The target is ClpS, a bacterial adapter protein that delivers substrates to the ATP-dependent Clp protease. The binding site lies where a helix runs alongside a β-strand near its C-terminus, and the binder is a nanobody of 119 residues.

Target sequence: MHDYKSEVDTRLVLPKMSKVVMLNDDYTTQDFVVSVLKDVFDKNTSEATNIMLEIHNNGRGICGIYTYDIAQTKANIAIQKSRQAGFPLRIIVEEE

Starting nanobody: QVQLQESGGGLVQAGGSLRLSCAASGSVSNIIRMGWYRQAPGKEREFVAAITRRGITKYRDSVKGRFTISRDNAKNTVYLQMNSLKPEDTAVYYCAAELILGQIEYRYWGQGTQVTVSS

The predicted pose of the binder on its target:
């Protein structure tokens, strides 16, 4: 007797991801934004500078894309650093 | 976590009307604003209208006077009444909810409802 199995390929299921989005404001300095992007979001200087300019010019920029739990953790760290430095930085965690 | 379910999309002739609904469920008590965005093929998602918990509304300029956003706080539902529809309004319409928990702002999306306006 021939035994045959038909399987659905589950490797096409991707985990849900979240964007961490930084918003422009009139008080948070550009140098601070760059420092957060480097220290929290693992950007090099060129990447951080480009994202900072995008935030300045377009009102928002994507800091990174992560699983929900990592995005939430990084957003919290960035906000804590901002408040400790005296800035009102706004960060959104947004479903991709 | 918040879940959003849109309904009310469809096919309509130019000059016609549609009413979209978006029901929010889950952790709805922290929602500060709900609204609608739309995305046509090959284009970026764009803002259409929003309403705050206190009833303050904002609209994209191209829809002012034609579209009206409203909400039913008891049902955690927002509505988009779309009148005088044009072919240019053809898009997938996404409901969005914005929340604040602690110091983090969150944005959640519905799965979208298709609106097609034929000439």
């Amino acid at each position: 007797m021939h035994d045959y199995k038909s399987e659905v390929d589950t490797r096409l299921v991707l985990p849900k991801m979240s964007k961490v989005v930084m918003l422009n404001d009139d008080y948070t300095t550009q140098d601070f934004v760059v420092s957060v992007l480097k220290d929290v979001f693992d950007k090099n200087t060129s990447e951080a500078t480009n994202i900072m300019l995008e935030i300045h010019n377009n009102g928002r920029g994507i800091c990174g894309i992560y699983t929900y739990d990592i995005a939430q953790t990084k957003a919290n760290i960035a906000i804590q650093k901002s408040r400790q430095a005296g800035f009102p930085l706004r960060i959104i965690v947004e479903e991709e | 976590q918040v879940q959003l379910q849109e309904s009310g999309g469809g096919l309509v002739q130019a000059g016609g009307s549609l009413r979209l609904s978006c029901a929010a469920s889950g952790s709805v008590s922290n929602i500060i604003r709900m609204g609608w965005y739309r995305q046509a093929p090959g284009k970026e998602r764009e803002f259409v209208a929003a309403i705050t918990r206190r009833g303050i509304t904002k609209y994209r300029d191209s829809v002012k006077g034609r579209f009206t956003i409203s909400r039913d706080n008891a049902k955690n539902t927002v509505y988009l009444q779309m009148n005088s529809l044009k072919p240019e309004d053809t898009a997938v319409y996404y409901c969005a909810a914005e929340l604040i928990l602690g110091q983090i702002e969150y944005r959640y999306w519905g799965q979208g409802t298709q609106v097609t306006v034929s000439s």

Numbering runs sequentially along each chain, without an antibody scheme, so every residue numbered 100 or above belongs to the binder. All structures and outcomes here come from computational prediction, and none is measured.

The starting nanobody meets ClpS mainly through CDR3, its third binding loop. Glu105 and Arg107 form backbone hydrogen bonds along the target strand, at Val93 and Glu95, while their side chains form salt bridges with target Arg90 and Glu94, respectively. Gln103, Ile104 and Tyr106 reach the helix, and Tyr108 and framework residue Trp109 lie against the strand's end.

## Trial 1: E105L, Y106R, R107K, Y108F

For the variant carrying E105L, Y106R, R107K and Y108F, predicted binding deteriorates sharply, and the starting design remains the running best. The variant cannot be placed reliably on the target, so its contacts are unknown. Leucine cannot keep Glu105's salt bridge to target Arg90, but the blame cannot be divided among these substitutions.

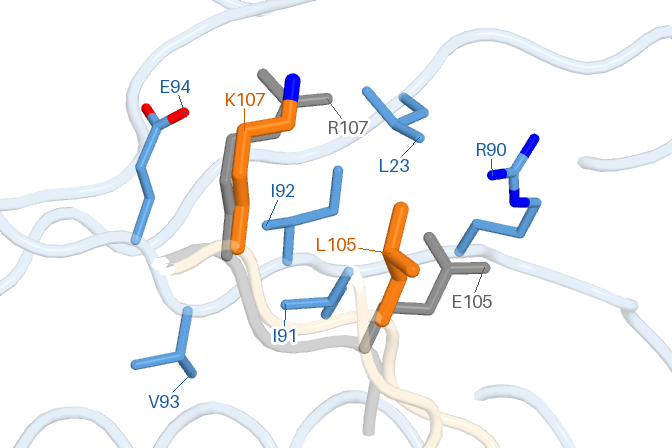
E105L and R107K overlaid on the earlier pose near target Arg90 to Glu94, with old side chains gray, new ones orange and target residues blue. Each close-up shows one of several predicted models, with close polar atoms joined by dashes; some don't hold up in repeat predictions, and the text doesn't count them.

## Trial 2: I104L

With I104L, predicted binding stays about level, and the substitution is not kept. Both isomers touch target Gln72, Ala75 and Asn76, and leucine trades a contact with Val93 for one with Ile79. This patch seems to accept either hydrophobic shape.

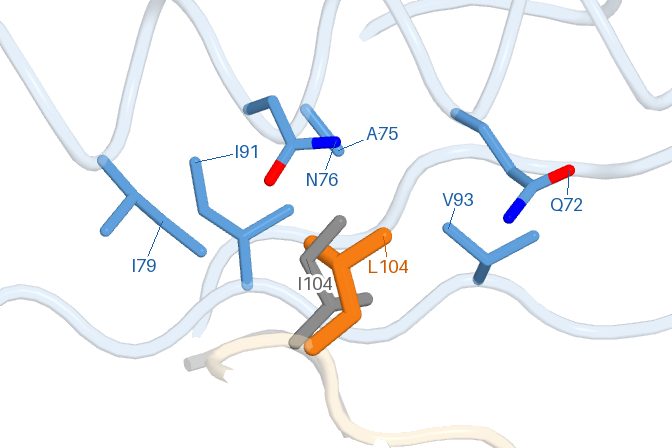
I104L among target Gln72, Ala75, Asn76, Ile79 and Val93.

## Trial 3: I100L

The I100L variant is modelled to bind about as strongly as the running best, which stays in place. Although position 100 belongs to CDR3, neither side chain makes lasting contact with ClpS, which probably explains the indifference.

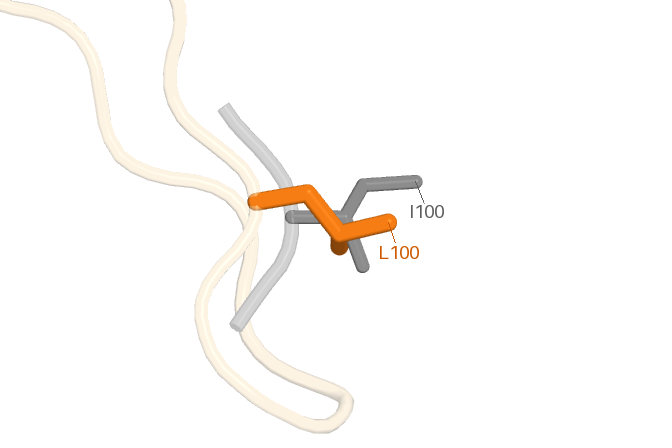
I100L, with no target residue near enough to be drawn.

## Trial 4: R107K

Following R107K, the binder is expected to hold the target more tightly, and it becomes the running best. Lysine keeps the backbone hydrogen bonds to target Val93 and Glu95 and still rests against Glu94, but arginine's salt bridge disappears. Meanwhile, binder Trp109 gains a hydrogen bond to Glu94, and binder Gln1 meets target Tyr68. The smaller charged group may let its neighbours settle better, outweighing the lost bridge.

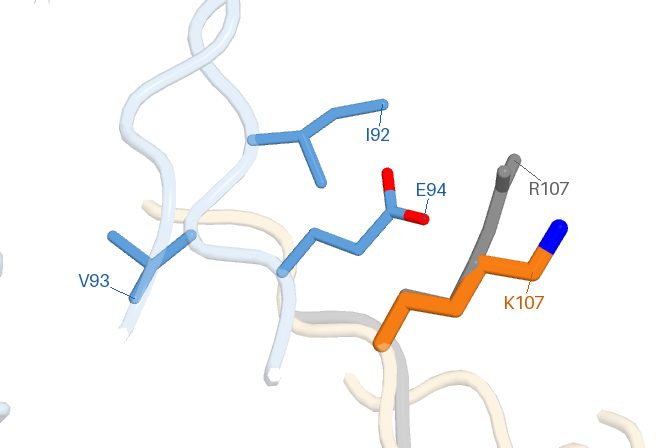
R107K beside target Ile92, Val93 and Glu94.

## Trial 5: E105D, Y106K, K107G, Y108R

For the variant combining E105D, Y106K, K107G and Y108R, computed binding weakens greatly, and nothing is carried forward. No dependable bound structure emerges. The segment that follows the target strand loses both tyrosine rings and gains a flexible glycine and a shorter acid, any of which could contribute.

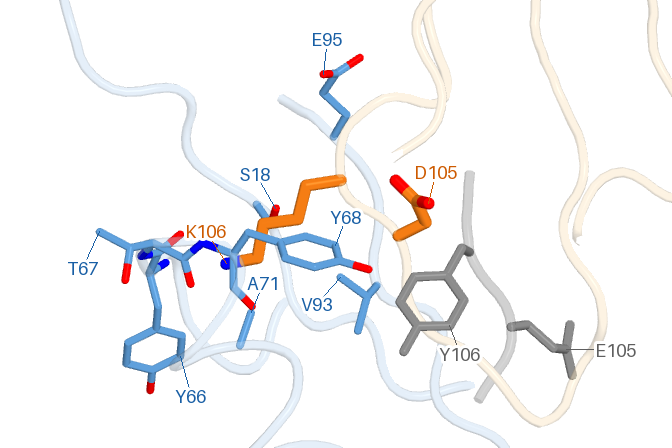
E105D and Y106K superimposed on the earlier pose, with target Tyr68, Val93 and Glu95.

## Trial 6: Q103E

With Q103E, predicted binding goes up, and the substitution joins R107K in the running best. Glutamate has nearly the shape of glutamine and keeps its contact with target Ile79. Its negative charge adds a salt bridge to Arg83 on the target helix, the likely source of the gain.

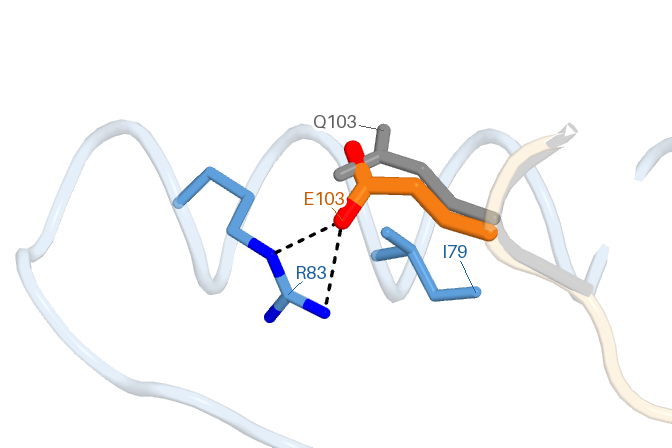
Q103E next to target Ile79 and Arg83.

## Trial 7: I104N, E105D, Y106E, Y108R

The variant with I104N, E105D, Y106E and Y108R is predicted to bind far less strongly than the running best and is dropped. Its position on ClpS is too uncertain to yield contacts. Ile104 and Tyr106 ordinarily cover target Val93, a nonpolar surface that their polar replacements should suit poorly, though this trial isolates neither.

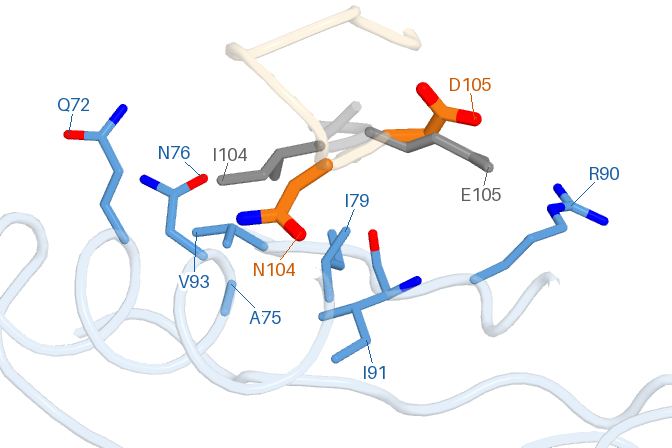
E105D and I104N laid over the earlier pose, near target Ala75, Asn76, Arg90 and Val93.

## Trial 8: I104V

Following I104V, the binder is expected to bind about as tightly as the running best, so isoleucine stays. Valine is one carbon smaller yet still reaches target Ala75, Asn76 and Val93, and binder Tyr106 now leans on target Gln72. A modest loss of size appears tolerable here when the side chain remains hydrophobic.

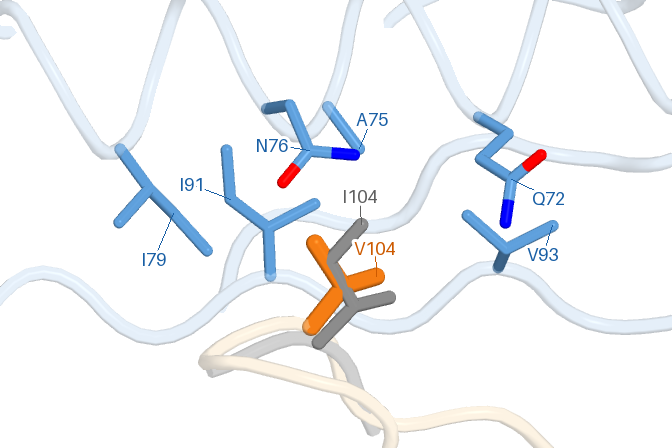
I104V facing target Ala75, Asn76 and Val93.

## Trial 9: Y106K

For the Y106K variant, predicted binding deteriorates steeply, and tyrosine is retained. Tyr106 lies against target Tyr68 and Val93 and hydrogen-bonds to Gln72, whereas the lysine variant has no trustworthy placement. A flexible, charged chain is presumably a poor stand-in for a broad ring between aromatic and aliphatic neighbours.

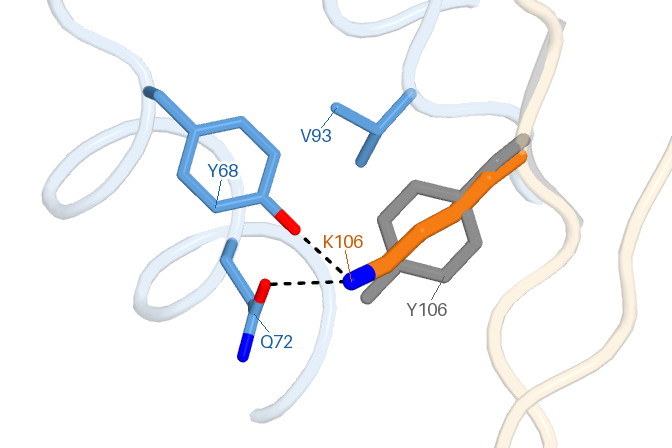
Y106K with target Tyr68, Gln72 and Val93.

## Trial 10: E103T, E105A, K107R, Y108F

With E103T, E105A, K107R and Y108F together, modelled binding goes far down, and the set is discarded. The complex is too uncertain to interpret. The substitutions remove the acids that pair with target Arg83 and Arg90 and undo the favourable change at 107, so several causes are plausible.

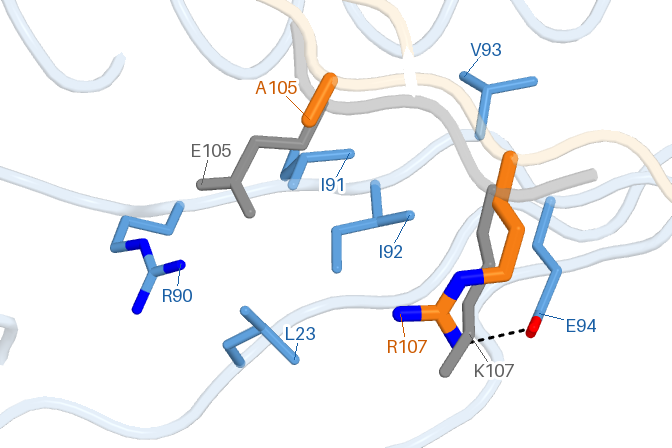
K107R and E105A along target Arg90 to Glu94.

## Trial 11: E105D

The E105D variant is computed to bind much less strongly than the running best, so glutamate stays. Aspartate nevertheless keeps the salt bridge to target Arg90, the backbone hydrogen bonds to Ile91 and Val93, and the contact with Ile92. The contacts therefore do not explain the loss. Possibly the shorter side chain reaches the same partners with poorer geometry.

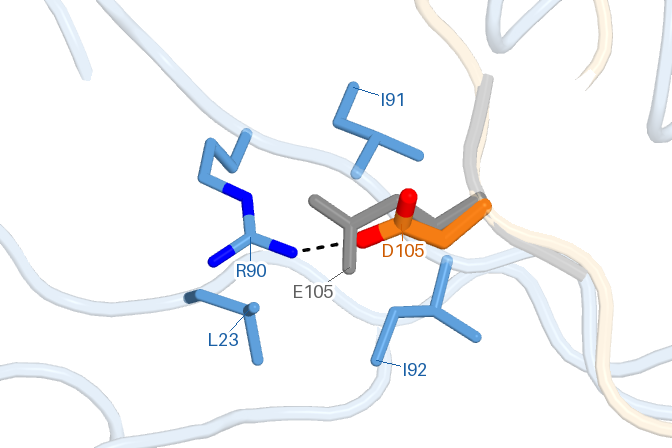
E105D near target Leu23, Arg90, Ile91 and Ile92.

## Trial 12: Y106L

Following Y106L, the binder is predicted to bind less tightly, and the substitution is left behind. Leucine still touches target Val93 but loses tyrosine's contact with Tyr68 and its hydrogen bond to Gln72. Binder Ile104 now touches Gln72 and binder Tyr108 hydrogen-bonds to Tyr68, apparently without making up the difference. Hydrophobicity alone seems to supply only part of what tyrosine offers.

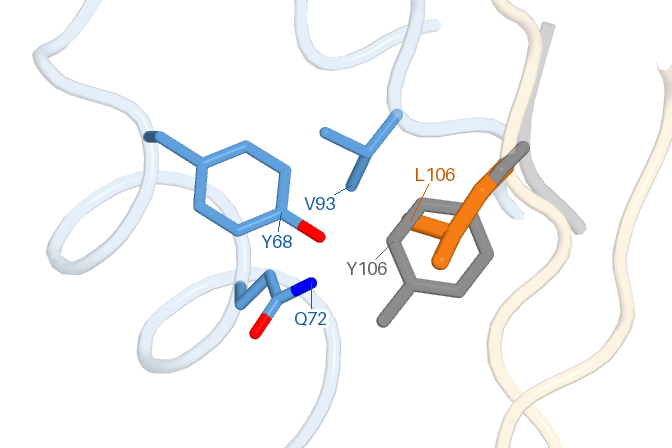
Y106L beside target Tyr68, Gln72 and Val93.

## Trial 13: V28T, I56S, L101I, I104L

For the variant with binder substitutions V28T, I56S, L101I and I104L, predicted binding improves, and all four enter the running best. Positions 28 in CDR1, 56 in CDR2 and 101 in CDR3 have no persistent target contact before or after. Leu104 keeps target Ala75 and Val93, leaves Asn76, and adds Gln72, Ile79 and Ile91. Binder Glu103 also settles against target Arg83, and Tyr106 against Gln72.

A fuller fit between helix and strand is a tempting explanation. However, I104L alone makes little difference in the starting design, so the credit belongs to the combination.

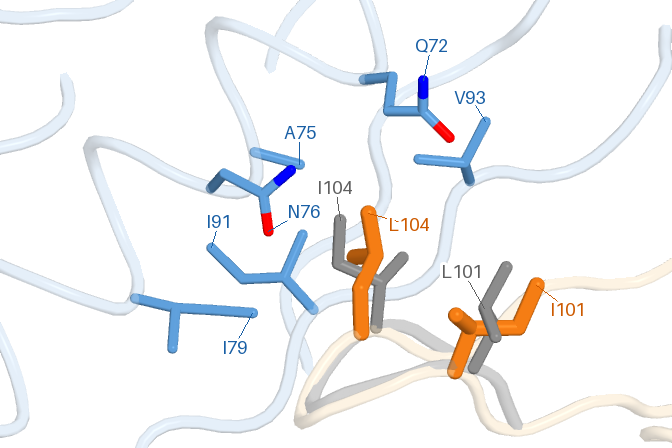
I104L and L101I, with target Gln72, Ala75, Ile79, Ile91 and Val93.

## Trial 14: L104N

With L104N, predicted binding drops sharply, and leucine stays. Asparagine only grazes target Gln72, Asn76 and Ile79, giving up Ala75, Ile91 and Val93. The disturbance spreads: Glu103 no longer nestles against target Arg83, and backbone hydrogen bonds vanish between Glu105 and target Ile91 and between Trp109 and target Glu95. Because asparagine is close to leucine in size, polarity is the likely problem.

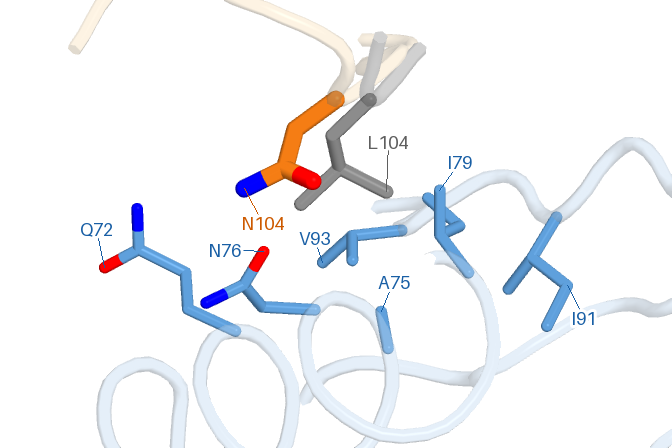
L104N amid target Gln72, Asn76, Ile79 and Ile91.

## Trial 15: Y108V

The Y108V variant is expected to bind less strongly than the running best and is not adopted. Valine still touches target Glu95, but binder Gln1 loses target Tyr68, and Tyr106 no longer rests against target Gln72. The larger ring at 108 may help by supporting the surrounding interface.

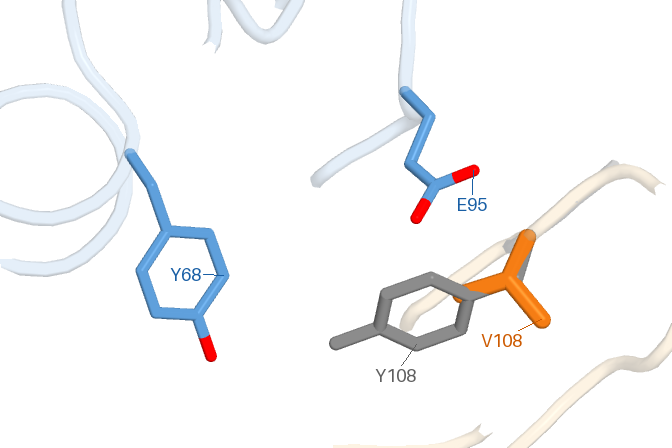
Y108V near target Tyr68 and Glu95.

## Trial 16: K107R

Following K107R, the binder is modelled to bind far less tightly, so lysine remains. Arginine keeps the backbone pairing and restores the salt bridge to target Glu94, while Tyr108 gains a hydrogen bond to target Tyr68. These additions do not account for the decline, but its direction agrees with trial 4. An extra salt bridge is no guarantee of a better design.

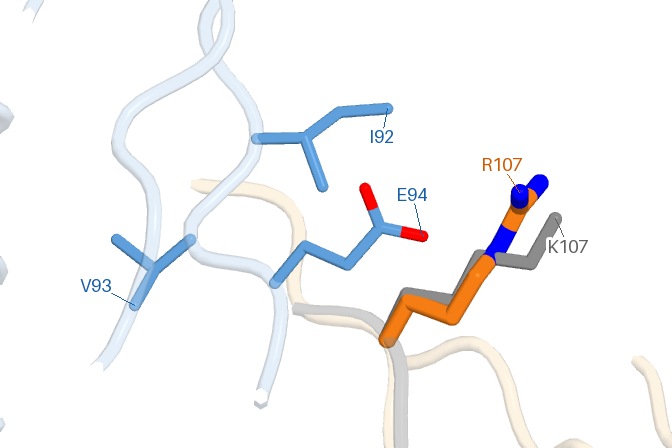
K107R alongside target Ile92, Val93 and Glu94.

## Trial 17: L104S

For the L104S variant, computed binding deteriorates greatly, and the running best is unchanged. Serine hydrogen-bonds to target Asn76 but gives up all of leucine's packing. Glu103, Glu105 and Trp109 lose the same contacts as with asparagine, suggesting that a hydrophobic anchor at 104 steadies the whole segment.

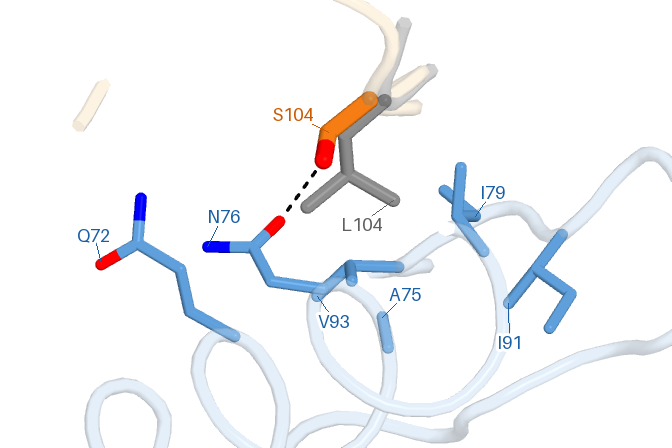
L104S near target Ala75, Asn76, Ile79 and Val93.

## Trial 18: L104H

With L104H, predicted binding falls steeply, and the substitution is set aside. No reliable arrangement of the complex is found. Histidine has ample bulk, but its flat, polar ring probably suits the space around target Ala75, Ile91 and Val93 less well than a branched hydrocarbon.

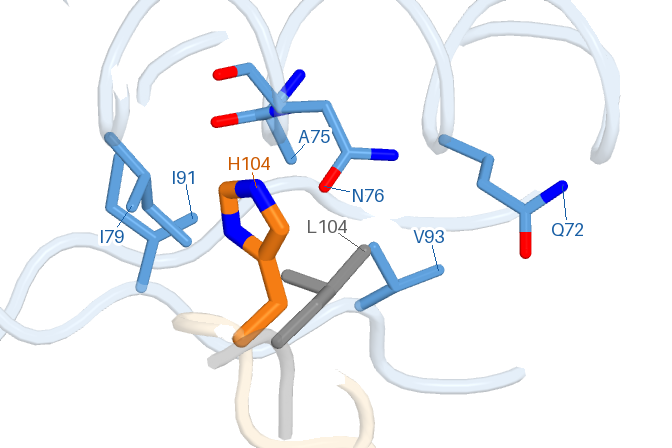
L104H overlaid on the earlier pose, among target Ala75, Ile79, Ile91 and Val93.

## Trial 19: E105W

The E105W variant is predicted to bind far less strongly than the running best and is not kept. Tryptophan retains the contact with target Ile92 and the backbone bond to Val93, but loses the Arg90 salt bridge and the backbone bond to Ile91. Glu103 also loses its close packing against target Arg83. Both the missing charge and the added bulk may loosen this end of the interface.

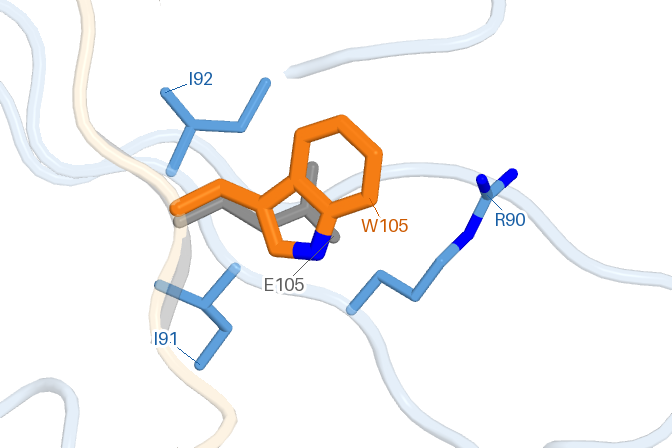
E105W beside target Arg90, Ile91 and Ile92.

## The final design

The best design overall comes from trial 13 and differs from the starting nanobody by V28T, I56S, L101I, Q103E, I104L and R107K. Its predicted binding is far better than that of the start, although confidence in the modelled interface is only moderate.

Final nanobody: QVQLQESGGGLVQAGGSLRLSCAASGSTSNIIRMGWYRQAPGKEREFVAAITRRGSTKYRDSVKGRFTISRDNAKNTVYLQMNSLKPEDTAVYYCAAELIIGELEYKYWGQGTQVTVSS

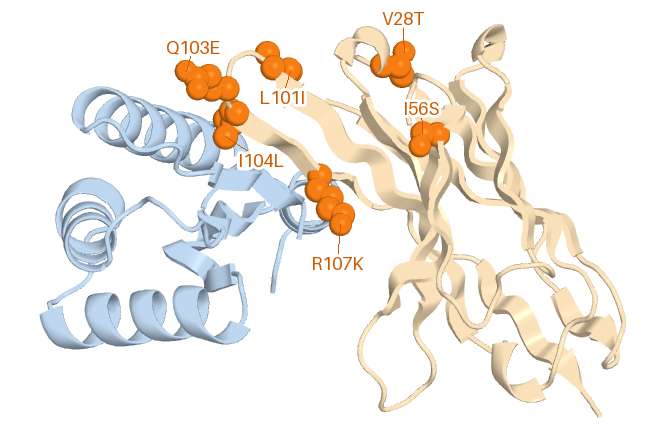
The final complex, with ClpS pale blue, the nanobody pale orange and the side chains that differ from the start as orange spheres.

## What ClpS wants from a binder

The predictions favor a CDR3 segment, binder positions 103 to 108, whose backbone pairs with the target strand at Ile91, Val93 and Glu95, assisted by framework Trp109. Position 104 needs a branched hydrophobic side chain between helix and strand. Leucine, isoleucine and valine all serve, whereas asparagine, serine and histidine are costly. Tyrosine is preferred at 106, where it combines packing against target Tyr68 and Val93 with a hydrogen bond to Gln72, and it also outperforms valine at 108.

Among charged residues, the predictions favor glutamate at 103 facing target Arg83, glutamate at 105 facing target Arg90, and lysine at 107 beside target Glu94. They argue against polar residues at 104, tryptophan at 105, lysine or leucine at 106, and replacing several contacting residues at once. Matching the charge is not enough, either: aspartate at 105 and arginine at 107 look conservative, yet both weaken predicted binding.